A binder for this site on a Streptomyces ricin B lectin domain-containing protein has to fit a chemically mixed surface. Aromatic and aliphatic side chains lie among polar residues and loop backbone, so covering the greasy parts risks stripping water from groups that need hydrogen-bond partners.

Target sequence: MKLRSAIKAAGTIAAICTVGIATASPAAAITYETNHAVKQSVSPSWESPGWWNQSTVGSYNNAMVAFQSDGDKWWLLDGLIDGKSVAVKWWNYSGGQLIRQGVCISSNGAPSWAVCNKDYIESSEIYAQACLYDGDTGLYSKCNTAGFRFRADGTNT

Starting design, an 85-residue minibinder: MKGFVVVKRTEDGYALEVYVKENGKNRKLFKAEKELELLEETEEYVVLRAREPGSRLAADARFSKNIDNFPPGIPVLAEVVIREE

Co-folded model of the target and the binder:
Amino acid sequence: MKLRSAIKAAGTIAAICTVGIATASPAAAITYETNHAVKQSVSPSWESPGWWNQSTVGSYNNAMVAFQSDGDKWWLLDGLIDGKSVAVKWWNYSGGQLIRQGVCISSNGAPSWAVCNKDYIESSEIYAQACLYDGDTGLYSKCNTAGFRFRADGTNT
Amino acid sequence: MKGFVVVKRTEDGYALEVYVKENGKNRKLFKAEKELELLEETEEYVVLRAREPGSRLAADARFSKNIDNFPPGIPVLAEVVIREE
């Protein structure tokens, strides 16, 4: 076998490298996870460890979200909304890289607490924003863009 | 001090439970019901101050008056300023 066959394989390698680059699927493709929260007959138990919470802008605590690290639960309070749902947008990072993202939506009627169960990597970080969500238009409003950030295992970053 | 308040409507007012976060855990700092001080009231919200008996700690909680439309006992979270006086 000549080196030119290896160079032809290198030209194929260059095409493979080009094809490899061109055919390399985006390694960073992130599935968007949409969950609908399930209405609960109870409210959160705040004495368990690892809670973080935020209200929507202008809600004064009537439309809010909380994360419970014990069990990776998003709790949503739908307490005031004129036909709109409460939602939490979330972004999940490991080693500074976005690895998951999604939304949990509650449309269970006010006043209610509802839950999405998740399974985040314990050492990962979550950034999140409480929002209103209009199911008829698909639009978010009153998002608290200050956001809140925490590690999924219940520690601060 | 970072914390939050749990507020419920009662027959004659509100019950507040003040929590702080320590080492990833919530600890109930104190609760108050009858001796709440009204600091501010608008058409949309109230600010109440709760004091820990025998302590320099006070908690100022802001929450929507829409809680008055809830059945009694439904808890909501309020943002809080915890102060030492």

All structures and binding outcomes here are computed predictions, with nothing measured in an assay. Each mutant makes one or more changes to the running best binder, initially the starting design.

## Mutant 1: F70W

Binder loop residue F70 rests against target P111. Swapped into the running best, F70W leaves predicted binding about the same and is not kept. The larger ring also reaches target L77 and G79, but contacts with target N62 and N53 disappear elsewhere, perhaps cancelling the gain.

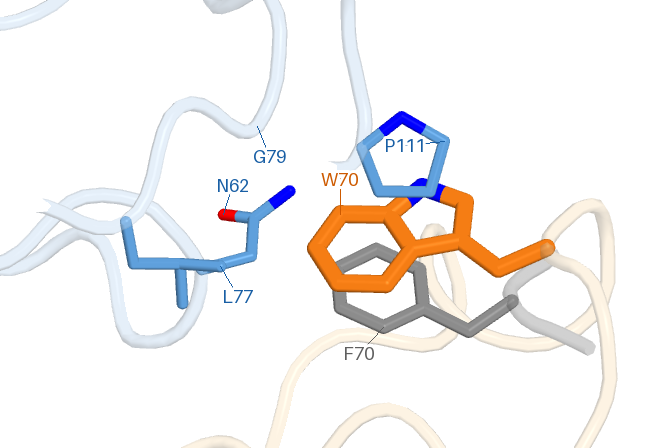
F70W near target N62, L77, G79 and P111, with the old side chain gray, the new one orange and target residues blue. These views use one predicted model apiece and draw its polar contacts as dashes; the text counts only contacts that most of the models share.

## Mutant 2: F4V

F4, on the binder's first strand, lies against target W46. One would expect the F4V variant to bind more weakly than the running best. The complex cannot be placed reliably; valine is probably too short to cover the indole.

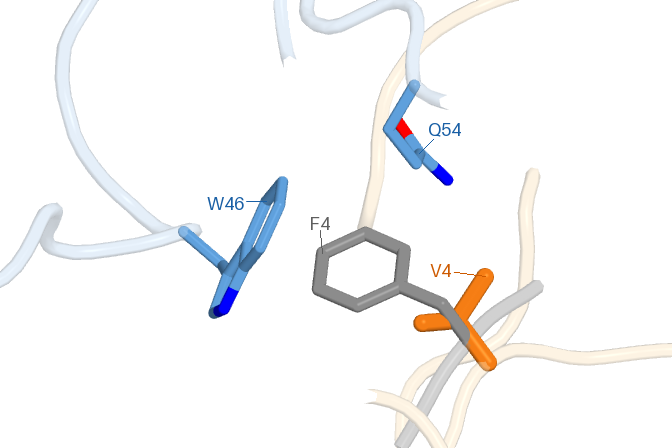
F4V with target W46 and Q54.

## Mutant 3: A78H

Binder loop residue A78 only grazes target N61. A78H is a predicted regression from the running best. No dependable binding geometry emerges, and alanine's faint contact says little about why, though histidine may be too bulky.

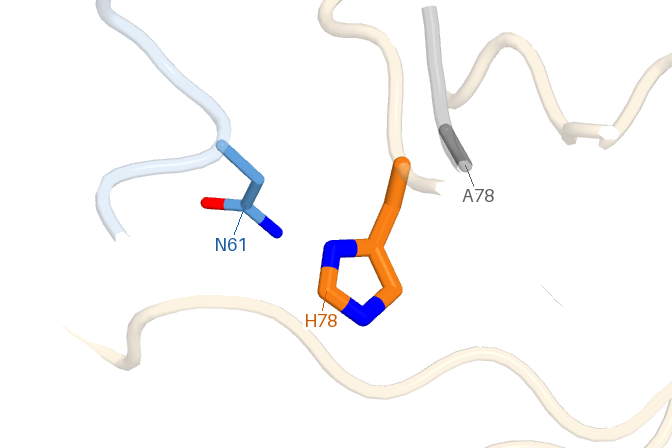
A78H with target N61.

## Mutant 4: F4Y

F4Y adds a hydroxyl to the binder ring that meets target W46. The change impairs predicted binding, and the binder's placement becomes uncertain. Taken with F4V, this suggests the position needs both phenylalanine's size and its nonpolar tip.

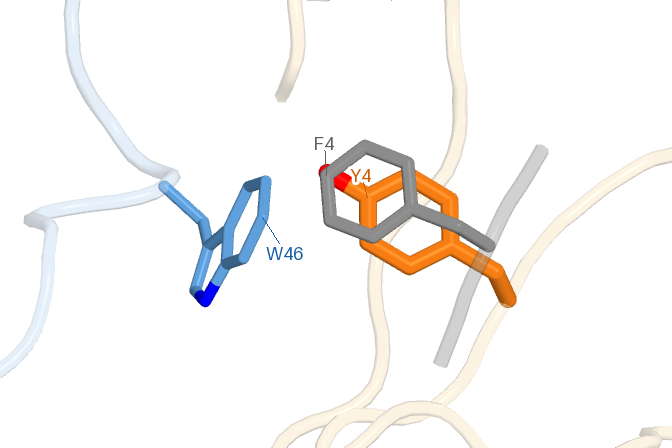
F4Y with target W46.

## Mutant 5: P75S

P75, on binder strand 7, touches target S43 and hydrogen-bonds through its backbone to target W113. One would expect P75S to bind far more tightly, and it becomes the running best.

Serine keeps the W113 bond and adds backbone and side-chain hydrogen bonds to S43, while binder I74 gains contact with target V42. Proline has neither a backbone NH nor a hydroxyl, so supplying them probably lets the strand satisfy this polar stretch.

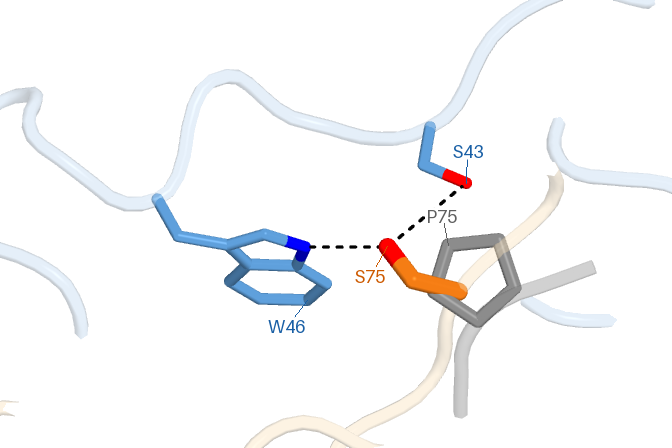
P75S with target S43 and W46.

## Mutant 6: L48Y

L48, on binder strand 5, has no lasting contact with the target. L48Y registers as essentially no predicted change and is set aside. Tyrosine also stays clear of the target, which likely explains the indifference.

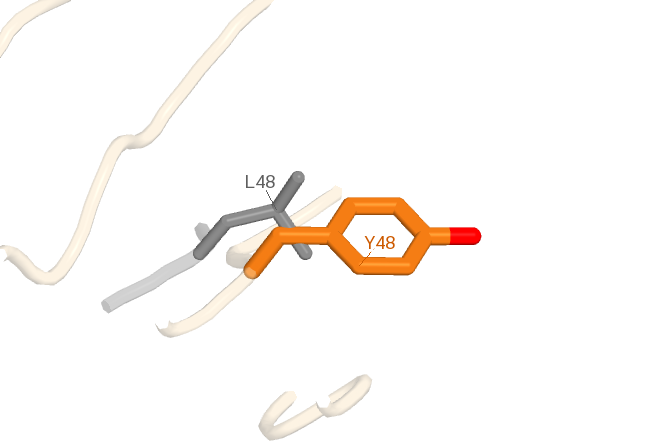
L48Y, with no target residue close enough to draw.

## Mutant 7: I74N+L77V+E79N

On binder strand 7, I74 contacts target V42, and L77 contacts target W46 and M64; binder loop residue E79 skims target Y60 and N61. Together, the changes severely impair predicted binding.

N74 only brushes target S41, V42 and S43. V77 retains both partners and has a backbone hydrogen bond to N61, while N79 remains peripheral. Lost nonpolar contact at 74 is a plausible cause, but no change is isolated.

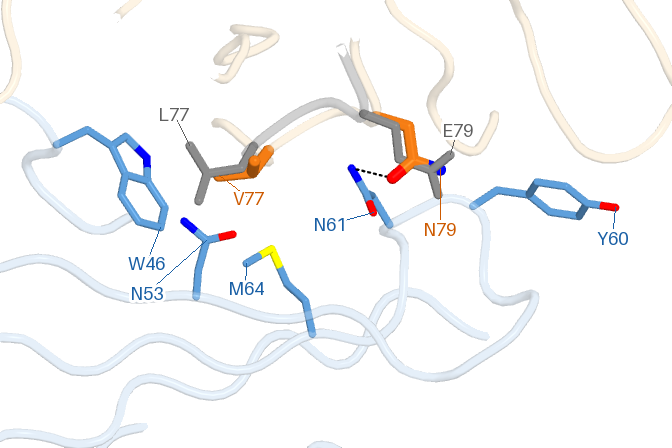
L77V and E79N with target W46, N53, Y60, N61 and M64.

## Mutant 8: Y19D+F70N+E79L

Y19, on binder strand 2, touches target W46 and hydrogen-bonds to E47. Binder F70 now covers target L77, G79, P111 and S112, and binder E79 skims Y60 and N61. One would expect Y19D+F70N+E79L to bind far more weakly.

No trustworthy complex results. Removing two aromatic rings and putting an aspartate near target E47 could each hurt, but their shares are unknown.

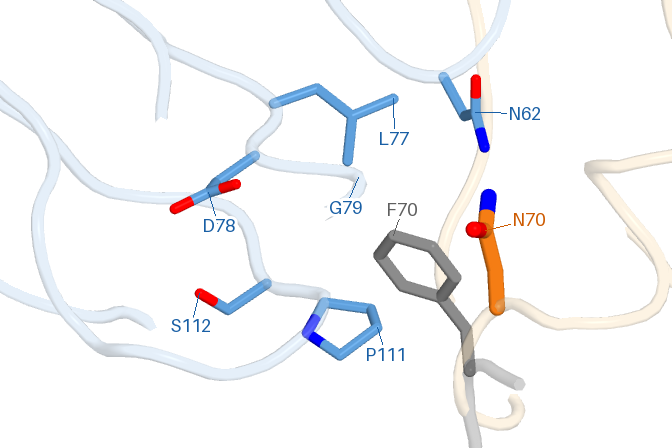
F70N with target N62, L77, D78, G79, P111 and S112.

## Mutant 9: E52R

Binder loop residue E52 sits off the interface. E52R is predicted to match the running best roughly, and is not adopted. Arginine finds no steady partner either, so the charge reversal probably goes unfelt by the target.

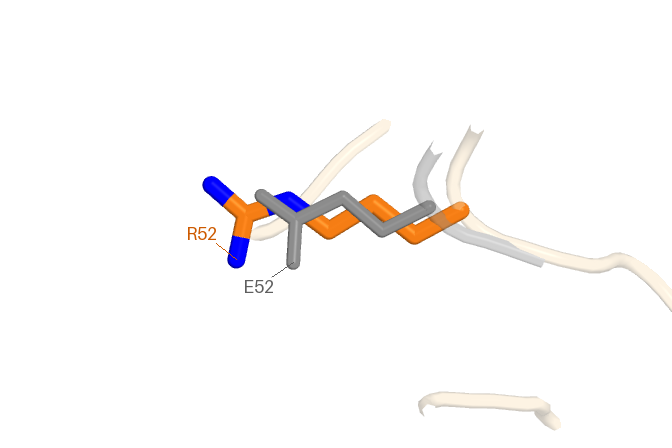
E52R, with no target residue in drawing range.

## Mutant 10: Y45L+L48Y+I74M

On binder strand 5, Y45 leans on target Y60 and L48 has no partner; binder I74 touches target V42. The combination boosts predicted binding and becomes the running best.

L45 still meets Y60, and Y48 remains uninvolved. M74 instead lies against target P111, S112 and W113, and binder N69 picks up target I81. Flexible, nonpolar methionine may suit the proline and tryptophan rings. L48Y was neutral alone, but the credit cannot be divided between the other two changes.

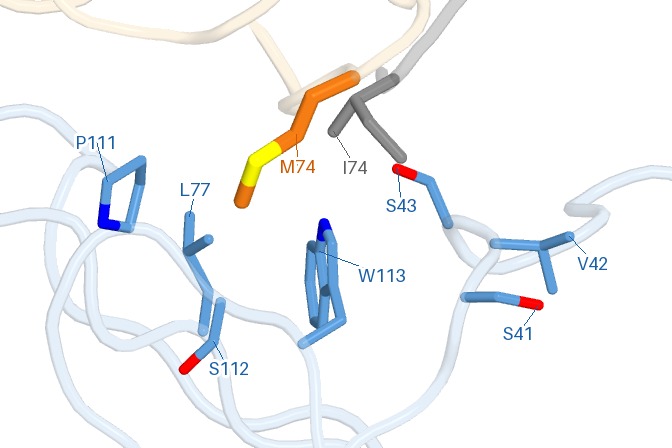
I74M with target S41, V42, S43, L77, P111, S112 and W113.

## Mutant 11: E44D

Binder loop residue E44 makes no persistent target contact. One would expect E44D to bind more weakly, though this outcome is uncertain, and it is not kept. Aspartate makes none either, so the contacts offer no explanation.

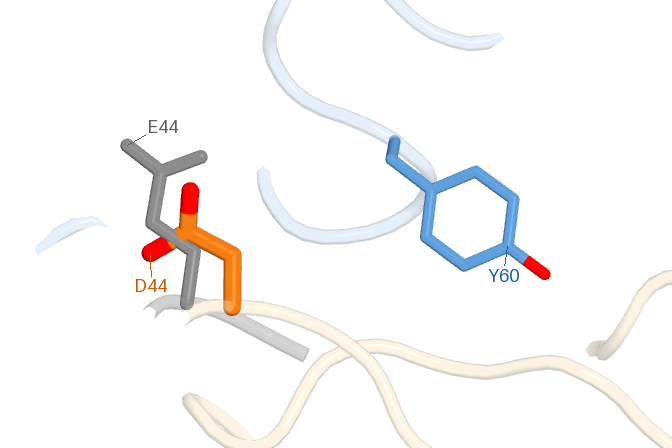
E44D with target Y60.

## Mutant 12: F4Y

Binder F4 still lies against target W46 when F4Y is tried in this newer background. The result is a predicted regression. Tyrosine has no stable target contact, and binder N69 loses target I81. As before, the hydroxyl seems poorly accommodated.

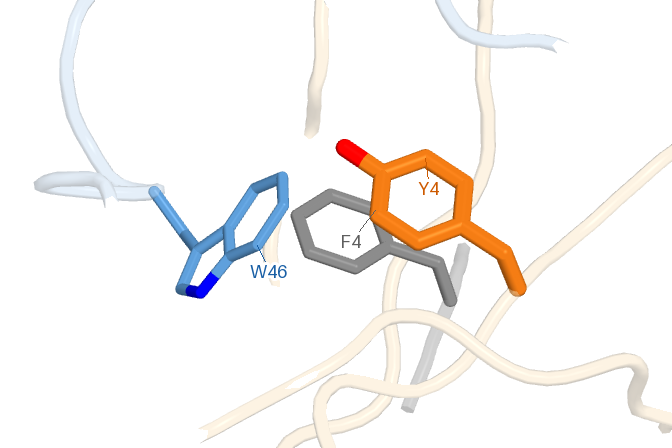
F4Y beside target W46.

## Mutant 13: L77P

Binder L77 nestles among target W46, N53 and M64. Swapped in, L77P hardly alters predicted binding, so leucine stays. Proline keeps W46 and M64 and trades N53 for Y60, while binder K21 gains a hydrogen bond to the target W51 backbone. A compact nonpolar ring apparently serves here too.

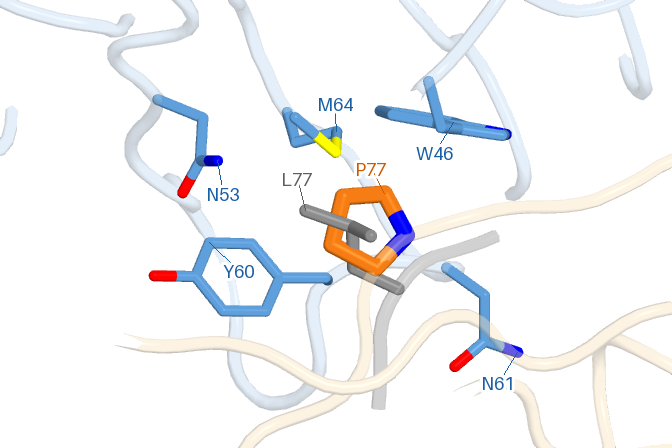
L77P with target W46, N53, Y60, N61 and M64.

## Mutant 14: M74K

Binder M74 spans target P111, S112 and W113. One would expect M74K to bind far more weakly than the running best. The binder has no convincing placement. Lysine is similarly long and flexible, so the likely cost is bringing a charge into a largely nonpolar patch.

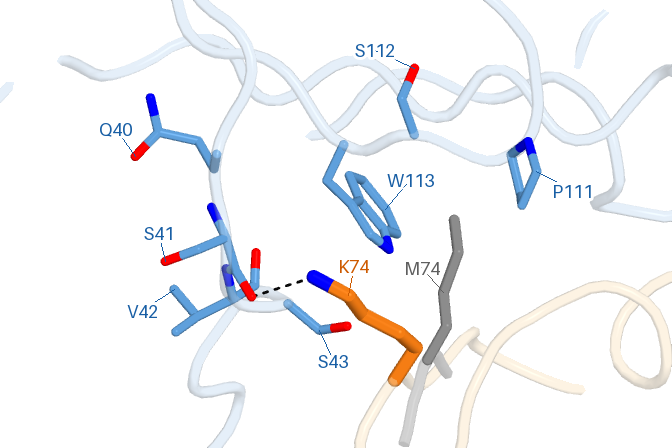
M74K with target S41, V42, S43, P111, S112 and W113.

## Mutant 15: F70W

Binder F70 now contacts target L77, G79 and P111. F70W is a predicted improvement and becomes the running best.

Tryptophan keeps those partners, reaches target N61 and hydrogen-bonds to the G79 backbone, presumably through the indole NH that phenylalanine lacks. That bond was absent when the same change was neutral in the starting design, so the intervening changes may have positioned the ring to form it.

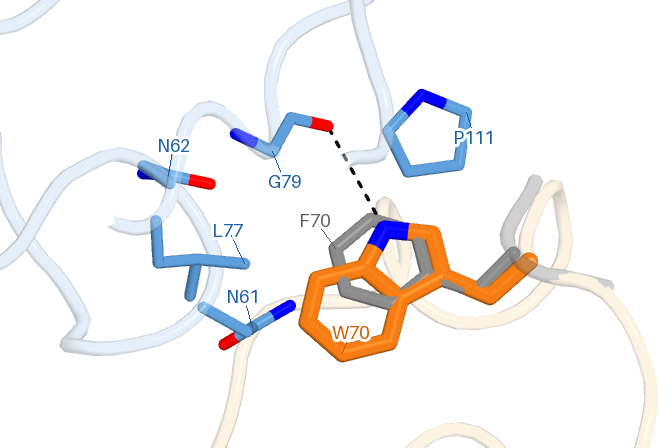
F70W with target N61, N62, L77, G79 and P111.

## Mutant 16: K28Y+N66R+V76Y

K28, on binder strand 3, grazes target E47. Binder helix residue N66 hydrogen-bonds to the target backbone at N61 and G79 and touches L80. Binder V76, on strand 7, fits among target Y60, N61, L77 and W113. These changes sharply impair predicted binding.

Y28 contacts nothing consistently, R66 keeps only L80, and Y76 loses Y60 and W113. Binder S64 also loses its hydrogen bonds to target N61 and N62, and binder N26 its packing against E47. Larger side chains may disrupt a close fit, though none can be blamed individually.

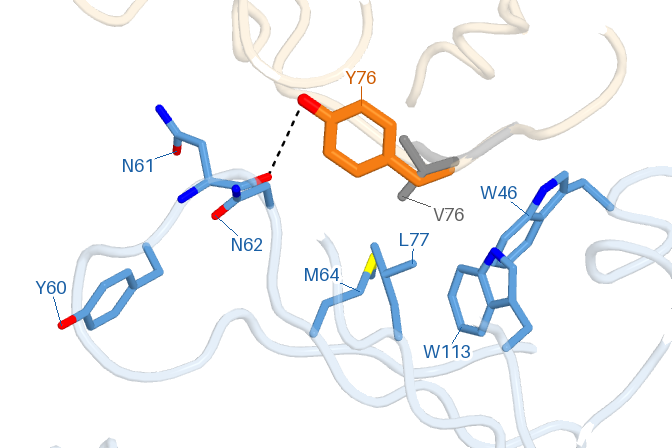
V76Y with target W46, Y60, N61, N62, M64, L77 and W113.

## Mutant 17: L45Q+I67L+E79D

Binder L45, helix residue I67 and E79 make only glancing contact with target S59, N61 and Y60, respectively. One would expect L45Q+I67L+E79D to bind far more weakly. Q45 and L67 lose those contacts, while D79 settles against Y60. Such small shifts do not explain so large a drop.

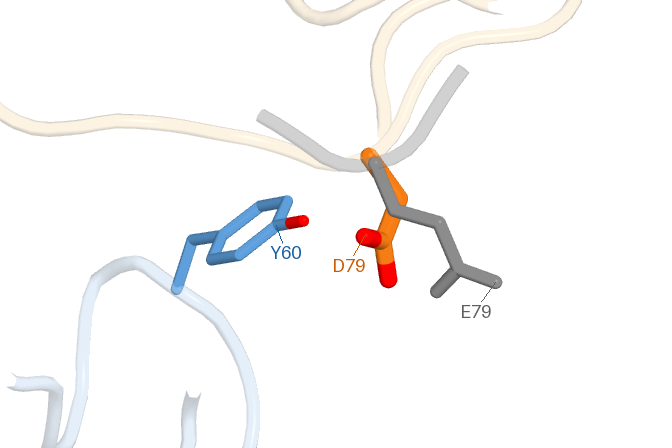
E79D with target Y60.

## The resulting design

The overall best is mutant 15, which carries Y45L+L48Y+F70W+I74M+P75S. Its modelled interface is confident, and it is predicted to bind far better than the start.

Final sequence: MKGFVVVKRTEDGYALEVYVKENGKNRKLFKAEKELELLEETEELVVYRAREPGSRLAADARFSKNIDNWPPGMSVLAEVVIREE

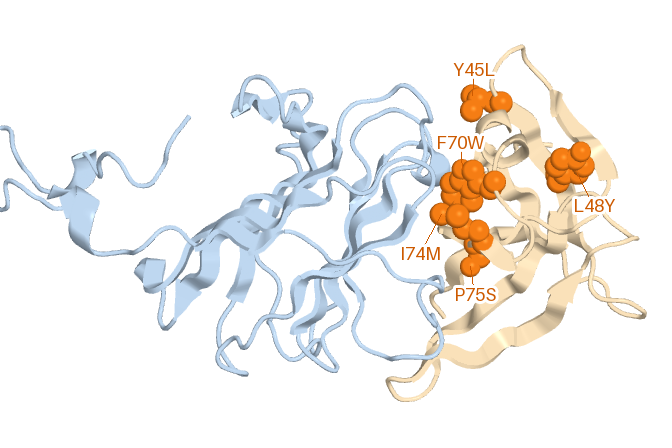
The final complex, with the target pale blue, the binder pale orange and side chains that differ from the start as orange spheres.

## What this target wants

The predictions favor nonpolar cover for target W46, supplied by binder F4, V6 and L77. Position 4 prefers phenylalanine to valine or tyrosine, while 77 also tolerates proline. Around target P111 and W113, they favor an uncharged, greasy residue such as methionine at binder 74, and tryptophan at 70 when it can bond to the target G79 backbone. Binder V76 fills the space between target Y60, N61, L77 and W113.

Among polar contacts, the clearest predicted gain comes from serine at binder 75, facing target S43 and W113. Binder S64 and N66 supply hydrogen bonds around target N61, N62 and G79, and binder Y19 and N26 do so around E47.

The predictions argue against lysine at binder 74 and histidine at 78. Less directly, from combined changes, they discourage removing the rings at 19 and 70 or enlarging 66 and 76. The changes tried at 48 and 52, away from the interface, offer no predicted gain on their own.